Mutations in a nanobody designed against a DUF4911 domain-containing protein

The target was a DUF4911 domain-containing protein from Thermotogales.

Target sequence: MMKDDKLNVQEPVEYDILVKIKKEDVHILNYLLEAEDNVMNIRSFEGEYLKVIATKDTVIDAIRLLENVRNLVDLEIVALKPNTGSAG

Starting nanobody, numbered sequentially rather than by an antibody scheme: QVQLQESGGGLVQAGGSLRLSCAASGTLSSDDIMGWYRQAPGKEREFVAAIRYDGNPLYADSVKGRFTISRDNAKNTVYLQMNSLKPEDTAVYYCAVMNILRATGEVYAYWGQGTQVTVSS

Predicted structure:
């Protein structure tokens, strides 16, 4: 029995989560979430917003975690953008 | 739940030292982070220092080199050694325990009642 032998497997879709946060607070955010590297990767500012990367499999958990740490760090999620395989 | 008991605050002259203590009761895990925030009159509460179970600390830039955070895991107690105190360090200091749950994304913070630190010129 033949199976379809051409499943078009795309590279995993990543998402850019853009976060408004004071630059001096980013190291606090990194420290608090250091153990969550399987959920998100906190990068650096692109323009006025901090860039956080998650995959399609983790993006909902990443958003939930960022929203919930607002009790400890003043931040706001301002945008969510798909990214296909080229973000670092 | 976690209850926090702070001690060690008071009045000290500039250049002096104080040691704050905070004992946690209730159940803590090795994933809990203990730390200190402070709030001066008319200002927003600000981060001072935190320490993980393994002793890895973080400090606000304004206190690096002057303050040392430590914890005694057997006693569930966190300490803040404050040296070379300045009038700008005057604030209510709050002990915090932070529990961050990966599986649910829930974040819980438990706060002490605060202890006053006053640094006179």
């Amino acid at each position: 029995m033949m199976k379809d032998d051409k499943l078009n497997v795309q590279e995993p879709v990543e998402y850019d989560i853009l976060v408004k946060i004071k630059k001096e607070d980013v190291h606090i955010l990194n420290y608090l979430l250091e153990a969550e590297d399987n959920v998100m990767n906190i990068r650096s500012f692109e323009g006025e917003y901090l860039k956080v990367i998650a995959t399609k499999d983790t993006v909902i958990d990443a958003i939930r975690l960022l929203e919930n740490v607002r009790n400890l760090v003043d931040l706001e999620i301002v945008a969510l953008k798909p990214n296909t395989g080229s973000a670092g | 739940q976690v209850q926090l008991q702070e001690s060690g605050g008071g009045l000290v002259q500039a250049g002096g030292s104080l040691r704050l203590s905070c004992a946690a009761s209730g159940t803590l895990s090795s994933d809990d982070i203990m730390g200190w925030y402070r709030q001066a009159p008319g200002k927003e509460r600000e981060f001072v220092a935190a320490i993980r179970y393994d002793g890895n600390p973080l400090y606000a830039d304004s206190v690096k080199g002057r303050f040392t955070i430590s914890r005694d895991n057997a006693k569930n107690t966190v300490y803040l050694q404050m040296n070379s105190l300045k009038p700008e360090d005057t604030a209510v200091y709050y002990c915090a325990v932070m529990n961050i749950l990966r599986a649910t994304g829930e974040v819980y913070a438990y706060w002490g009642q605060g202890t006053q630190v006053t640094v006179s010129s």

All structures were modelled, and every effect on binding is a judgement computed from the predicted interface, not a measurement.

(1) The CDR3 mutations I100S/R102Y ranked far worse than the starting design. I100 had packed against target L32 and L33, while R102 had formed a salt bridge with target E36 and a hydrogen bond to the A35 backbone. The variant had no reliable pose. Serine offers little hydrophobic surface and tyrosine no positive charge, so either loss may have mattered.

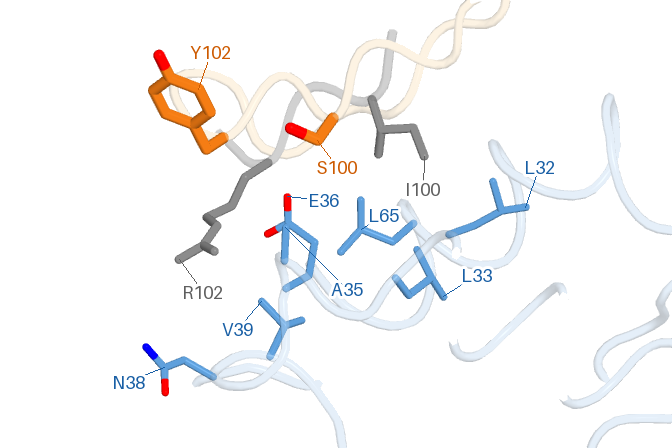
R102Y and I100S near target L32, L33 and E36, with old side chains in gray, new ones in orange and target residues in blue. Dashes in these pictures mark polar contacts in a single prediction; the description keeps to bonds found in a majority of the models.

(2) I51L/Y59F, in CDR2, was predicted to diminish binding sharply relative to the start. I51 had hydrogen-bonded to target Y31 through its backbone, and Y59 had only grazed target H27. Neither conservative change removes a backbone group, so these contacts do not explain why the variant could not be placed with confidence.

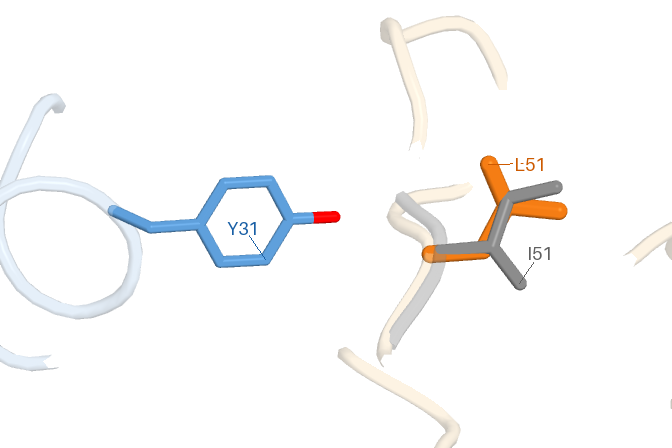
I51L beside target Y31, with the variant laid onto the earlier design's pose.

(3) With L58K/V107I, the nanobody ranked far below the start. L58 in CDR2 had rested on target H27, I28 and Y31, and V107 in CDR3 on target N68, V69 and L72. No dependable complex emerged. A charge on the first, largely nonpolar patch or an extra carbon against the second could have been responsible.

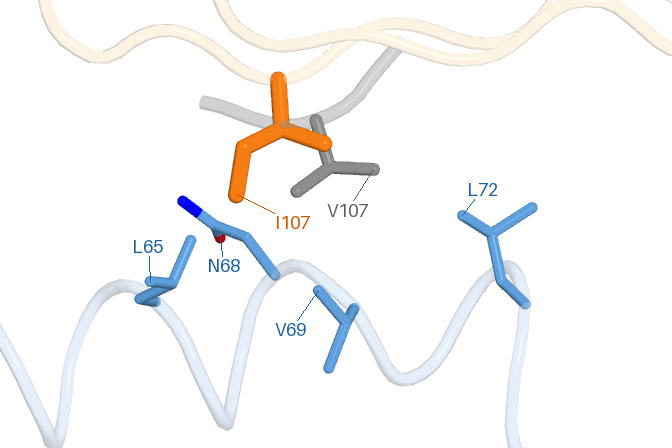
V107I near target L65, N68, V69 and L72, with the variant laid onto the earlier design's pose.

(4) G105T, in CDR3, was predicted to boost binding and became the current lead. Glycine had contributed only a backbone hydrogen bond to target N68. Threonine kept that bond and added packing against target D61, R64 and L65. Its small, partly polar side chain probably suited this helix surface, where a leucine lies beside charged residues.

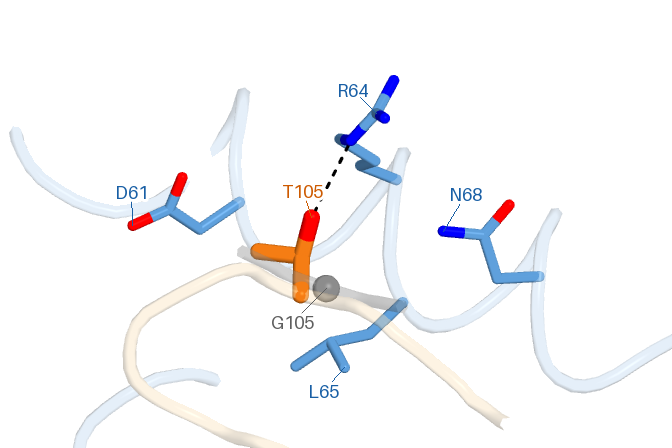
G105T with target D61, R64, L65 and N68.

(5) L58G ranked far worse than the current lead. The CDR2 leucine had covered target H27, I28 and Y31, whereas the glycine only brushed target I60 in a shifted pose. Binder I33 also lost its packing on target Y31. In this sequence, the leucine apparently helped hold the nanobody in position.

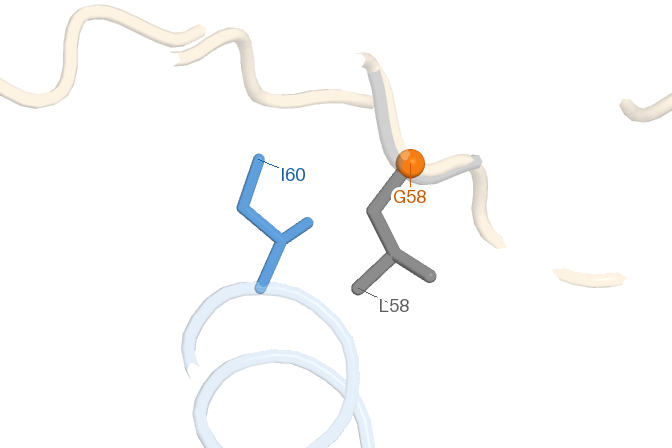
L58G near target I60, with the old binder laid onto the new pose.

(6) A large drop in predicted binding followed R52F/T105G. R52 in CDR2 had packed on target Y31, hydrogen-bonded to it, including to its backbone, and formed a salt bridge with target E34. Phenylalanine can supply none of the polar side-chain contacts, and glycine removed the threonine that had helped in trial 4. The variant's pose was uncertain, and both changes may have contributed.

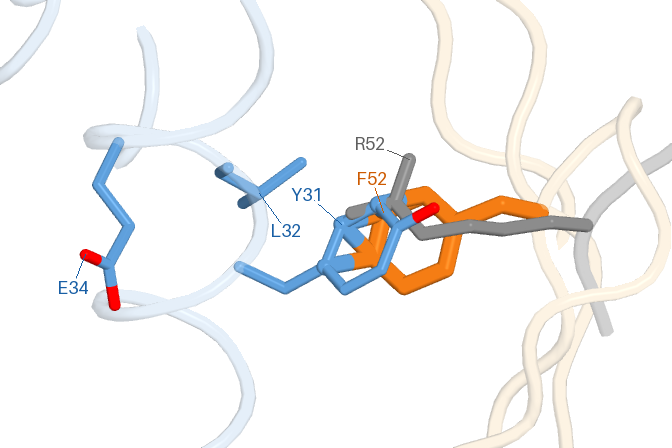
R52F with target Y31, L32 and E34.

(7) I33V/L58A/T104I/T105R ranked far worse than the current lead. The first two mutations shortened side chains that had packed on target Y31, with I33 in CDR1 also reaching target L32. In CDR3, T104 had made no lasting contact, while T105R put a long positive side chain where threonine had met target D61, R64 and L65. Lost packing or repulsion from target R64 was plausible, but no trustworthy pose was available to tell them apart.

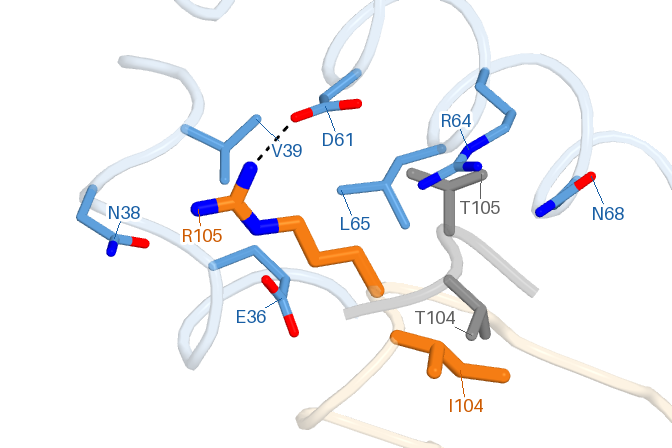
T105R and T104I near target E36, D61, R64, L65 and N68.

(8) R52K/Y53R/L101R/Y108N ranked better and replaced the current lead. K52 retained the arginine's packing and hydrogen bonds with target Y31, though not the salt bridge to target E34. Position 53 in CDR2 and positions 101 and 108 in CDR3 made no consistent contact before or after. The added positive charge may have complemented this acidic target, but the contacts did not explain the gain, and no single mutation could be credited.

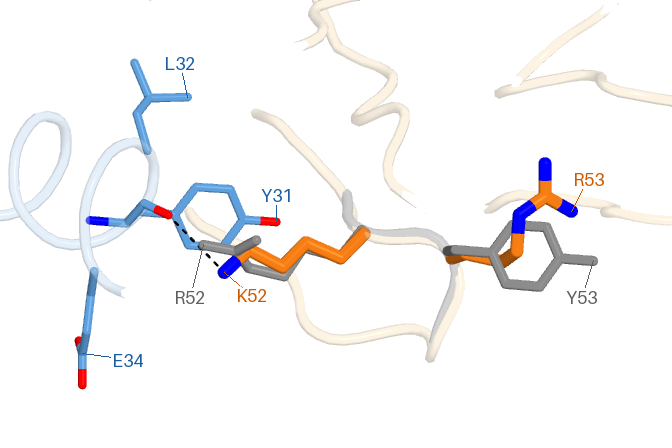
R52K and Y53R near target Y31, L32 and E34.

(9) D32N, in CDR1, was predicted to diminish binding relative to the new lead. Neither aspartate nor asparagine touched the target consistently. Elsewhere, binder I33 gained packing on target L32, while framework Y37 lost its packing on target L72. The effect was presumably indirect, and it showed that removing a negative charge did not necessarily help.

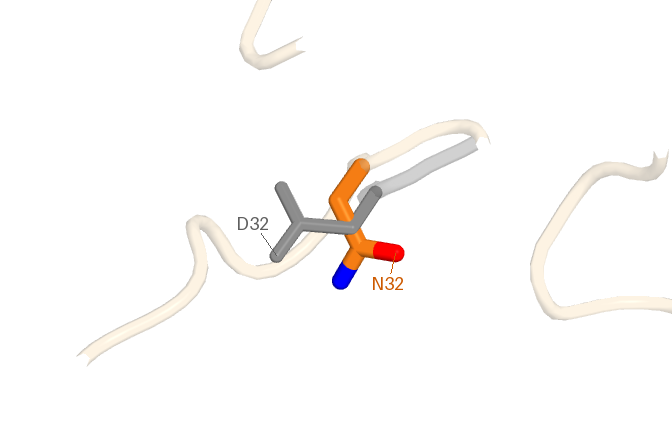
D32N, with no target residue close enough to be drawn.

(10) The combination A50I/K52E/L58F/V107I fell far below the current lead in rank. A50, K52 and L58 in CDR2 had all packed on target Y31, and V107 in CDR3 on target N68 and V69. Three of these side chains grew, and the fourth turned negative near target E34. Crowding or repulsion might explain the absence of a credible pose. As in trial 3, V107I was not tested alone.

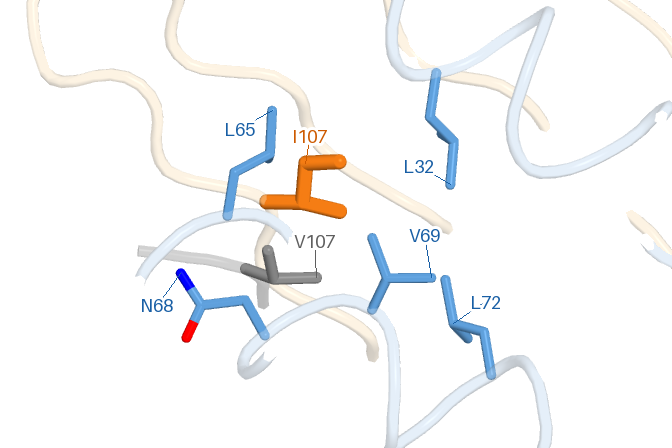
V107I with target L32, L65, N68, V69 and L72.

(11) I33L/K52R/Y59R/R102E was predicted to diminish binding greatly. In the current lead, I33 and K52 packed on target Y31, and the Y59 backbone hydrogen-bonded to target H27. R102 bonded to the backbone of target L33, packed on A35 and D37, and formed a salt bridge with D37. Placing glutamate against that acidic loop was the most obvious chemical conflict, but this remained an inference, with four changes and no secure pose.

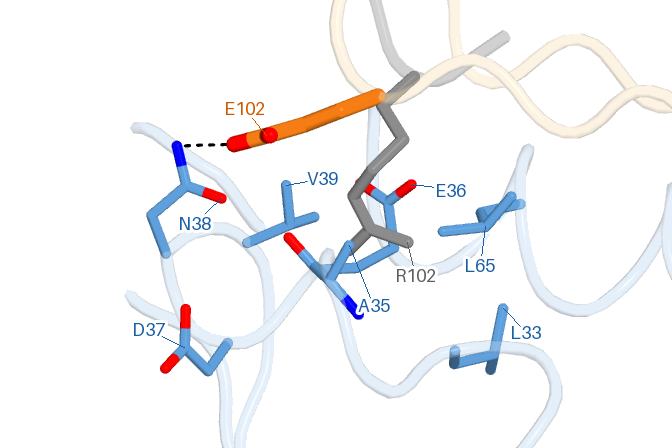
R102E beside target L33, A35, E36 and D37.

(12) A50Y/Y59S/E106T/V107Y ranked far worse than the current lead. The pose shifted, and Y50 in CDR2 packed on target H27 and I28, where alanine had met Y31. S59 lost the backbone bond to target H27, and T106 in CDR3 lost a faint contact with target N68. Y107 kept the valine's contacts with target N68 and V69, added L32, L65 and L72, and made a backbone hydrogen bond to N71. Other contacts appeared, including a salt bridge from binder E44 to target K22, but framework Y37 lost both its hydrogen bond and its packing with target L72. The two bulky rings may have pushed the nanobody into a poorer arrangement despite the new contacts.

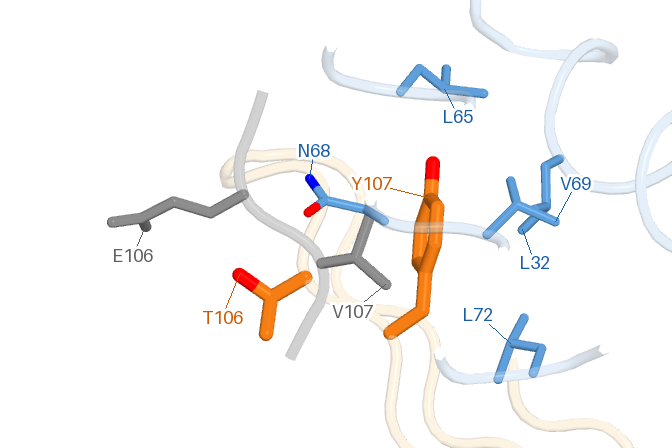
V107Y and E106T near target L32, L65, N68, V69 and L72.

(13) On its own, K52L was predicted to diminish binding severely against the current lead. The CDR2 lysine had packed on target Y31 and hydrogen-bonded to its backbone, and the leucine variant found no convincing pose. Leucine is shorter and has no side-chain donor, which suggested that position 52 needed reach and a polar, positive tip as well as a packing surface.

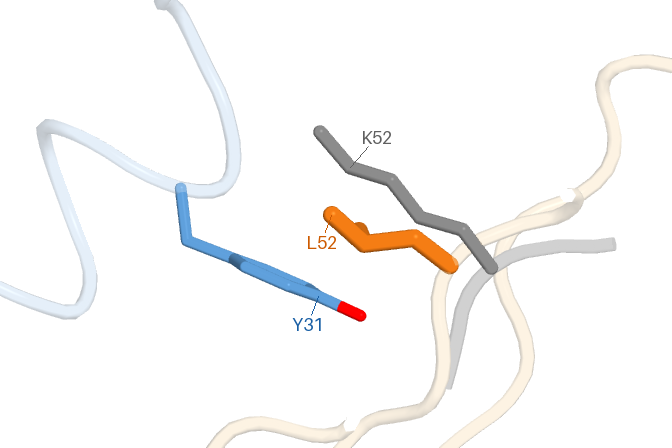
K52L beside target Y31, with the variant laid onto the earlier design's pose.

(14) For K52R/L58W, the ranking was far worse than for the current lead. Both CDR2 residues had packed on target Y31, with L58 also touching H27 and I28, and the variant could not be positioned reliably. Arginine had served at position 52 in earlier leads, making the bulky tryptophan the likelier cause, although it was not isolated.

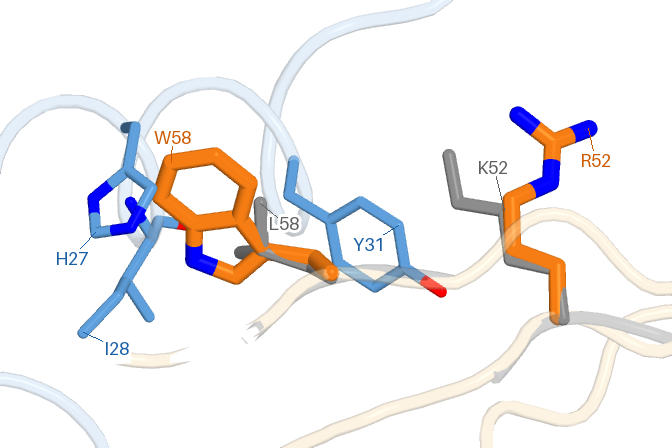
L58W and K52R near target H27, I28 and Y31, with the variant laid onto the earlier design's pose.

(15) K52Y/P57V/L58Y/A109T was predicted to diminish binding steeply. P57 in CDR2 had only skimmed target Y31, as A109 in CDR3 had skimmed target L72. The more extensive contacts belonged to K52 and L58, whose replacement put two more rings beside target Y31 and removed a positive charge. Either could have disturbed that site, but the modelled complex was too uncertain to show how.

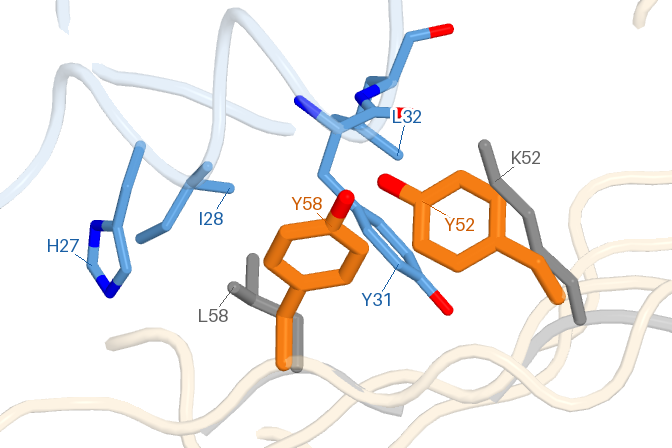
K52Y and L58Y near target H27, I28, Y31 and L32, with the variant laid onto the earlier design's pose.

(16) P57T/N108K ranked about level with the current lead and was not carried forward. Threonine in CDR2 touched target Y31 as lightly as proline had, and position 108 in CDR3 still had no regular contact. Binder I33 lost its packing on target Y31 with no evident cost. Both mutated positions seemed peripheral.

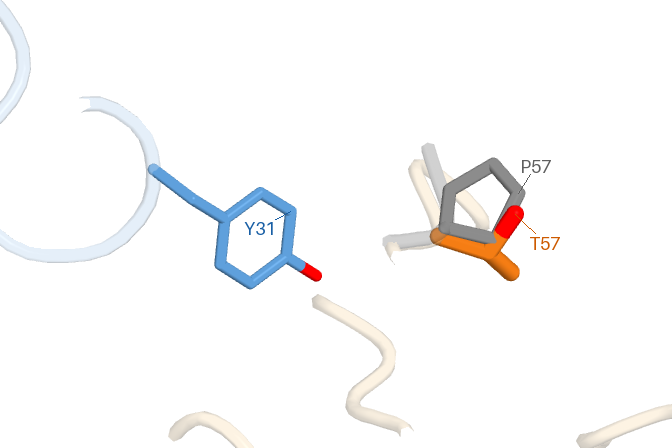
P57T beside target Y31.

(17) Y59F left predicted binding essentially unchanged, so the current lead stood. Phenylalanine preserved the CDR2 backbone hydrogen bond to target H27, which does not require the tyrosine hydroxyl, while binder R102 lost its packing on target D37. This tolerance pointed to I51L as the likelier problem in trial 2, although the surrounding sequence had since changed.

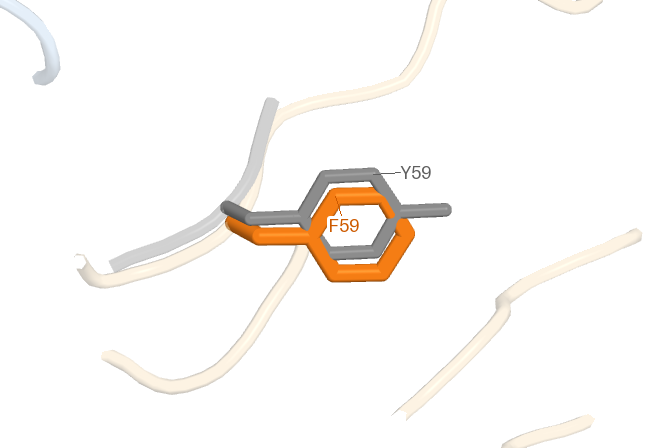
Y59F, with no target residue close enough to be drawn.

(18) D31N/L58G was predicted to boost binding over the current lead and was kept. Position 31 in CDR1 made no steady contact in either form. G58 gave up the leucine's packing on target H27, I28 and Y31, retaining only a light touch on Y31, and binder I33 also stopped packing there. In exchange, the binder's framework D61 gained a hydrogen bond to target H27, and binder R102 packed on target L65. L58G alone had ranked far worse in trial 5, so its effect apparently depended on D31N, the trial 8 mutations or both. The gain could not be assigned to either mutation alone.

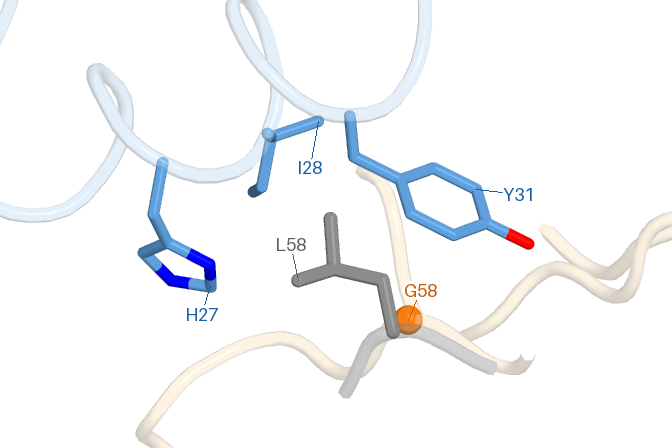
L58G with target H27, I28 and Y31.

The best design was that of trial 18, carrying D31N/R52K/Y53R/L58G/L101R/G105T/Y108N. It ranked far better than the start, and its interface was predicted with confidence.

Final sequence: QVQLQESGGGLVQAGGSLRLSCAASGTLSSNDIMGWYRQAPGKEREFVAAIKRDGNPGYADSVKGRFTISRDNAKNTVYLQMNSLKPEDTAVYYCAVMNIRRATTEVNAYWGQGTQVTVSS

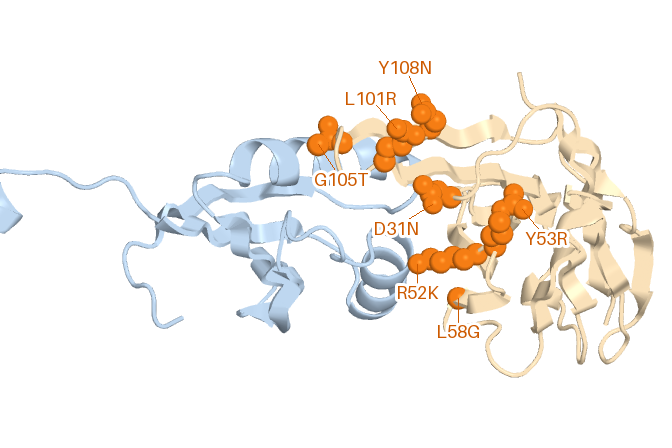
The whole final complex, with the target in pale blue, the binder in pale orange and side chains that differ from the start as orange spheres.

The predictions favored a binder that held two helical patches and an acidic loop. On the first patch, target Y31 was hydrogen-bonded by the backbones of binder A50, I51, K52 and N56, while binder F47 and I100 packed on target I28 and L32. Position 52 suited a long, positive hydrogen-bond donor, and in the final design its lysine also reached target E34. On the second patch, binder Y37, M98, V107 and W111 supplied hydrophobic packing around target L72, with Y37 and R45 bonding to the backbones of target L72 and N71. Threonine at binder position 105, against target D61, R64 and L65, was the only improvement isolated to one mutation. The loop carrying target E36 and D37 was matched by the positive charge of binder R102.

The predictions disfavored leucine at binder position 52 and asparagine at 32, each tested alone. With less certainty, because other mutations accompanied them, they argued against aromatic or acidic residues at 52, loss of I100 or R102, and larger side chains at 50, 58 and 107. Position 58 accommodated leucine or, in the final sequence context, glycine. Overall, the modelled target preferred compact side chains against its helices and positive ones facing its acidic loop.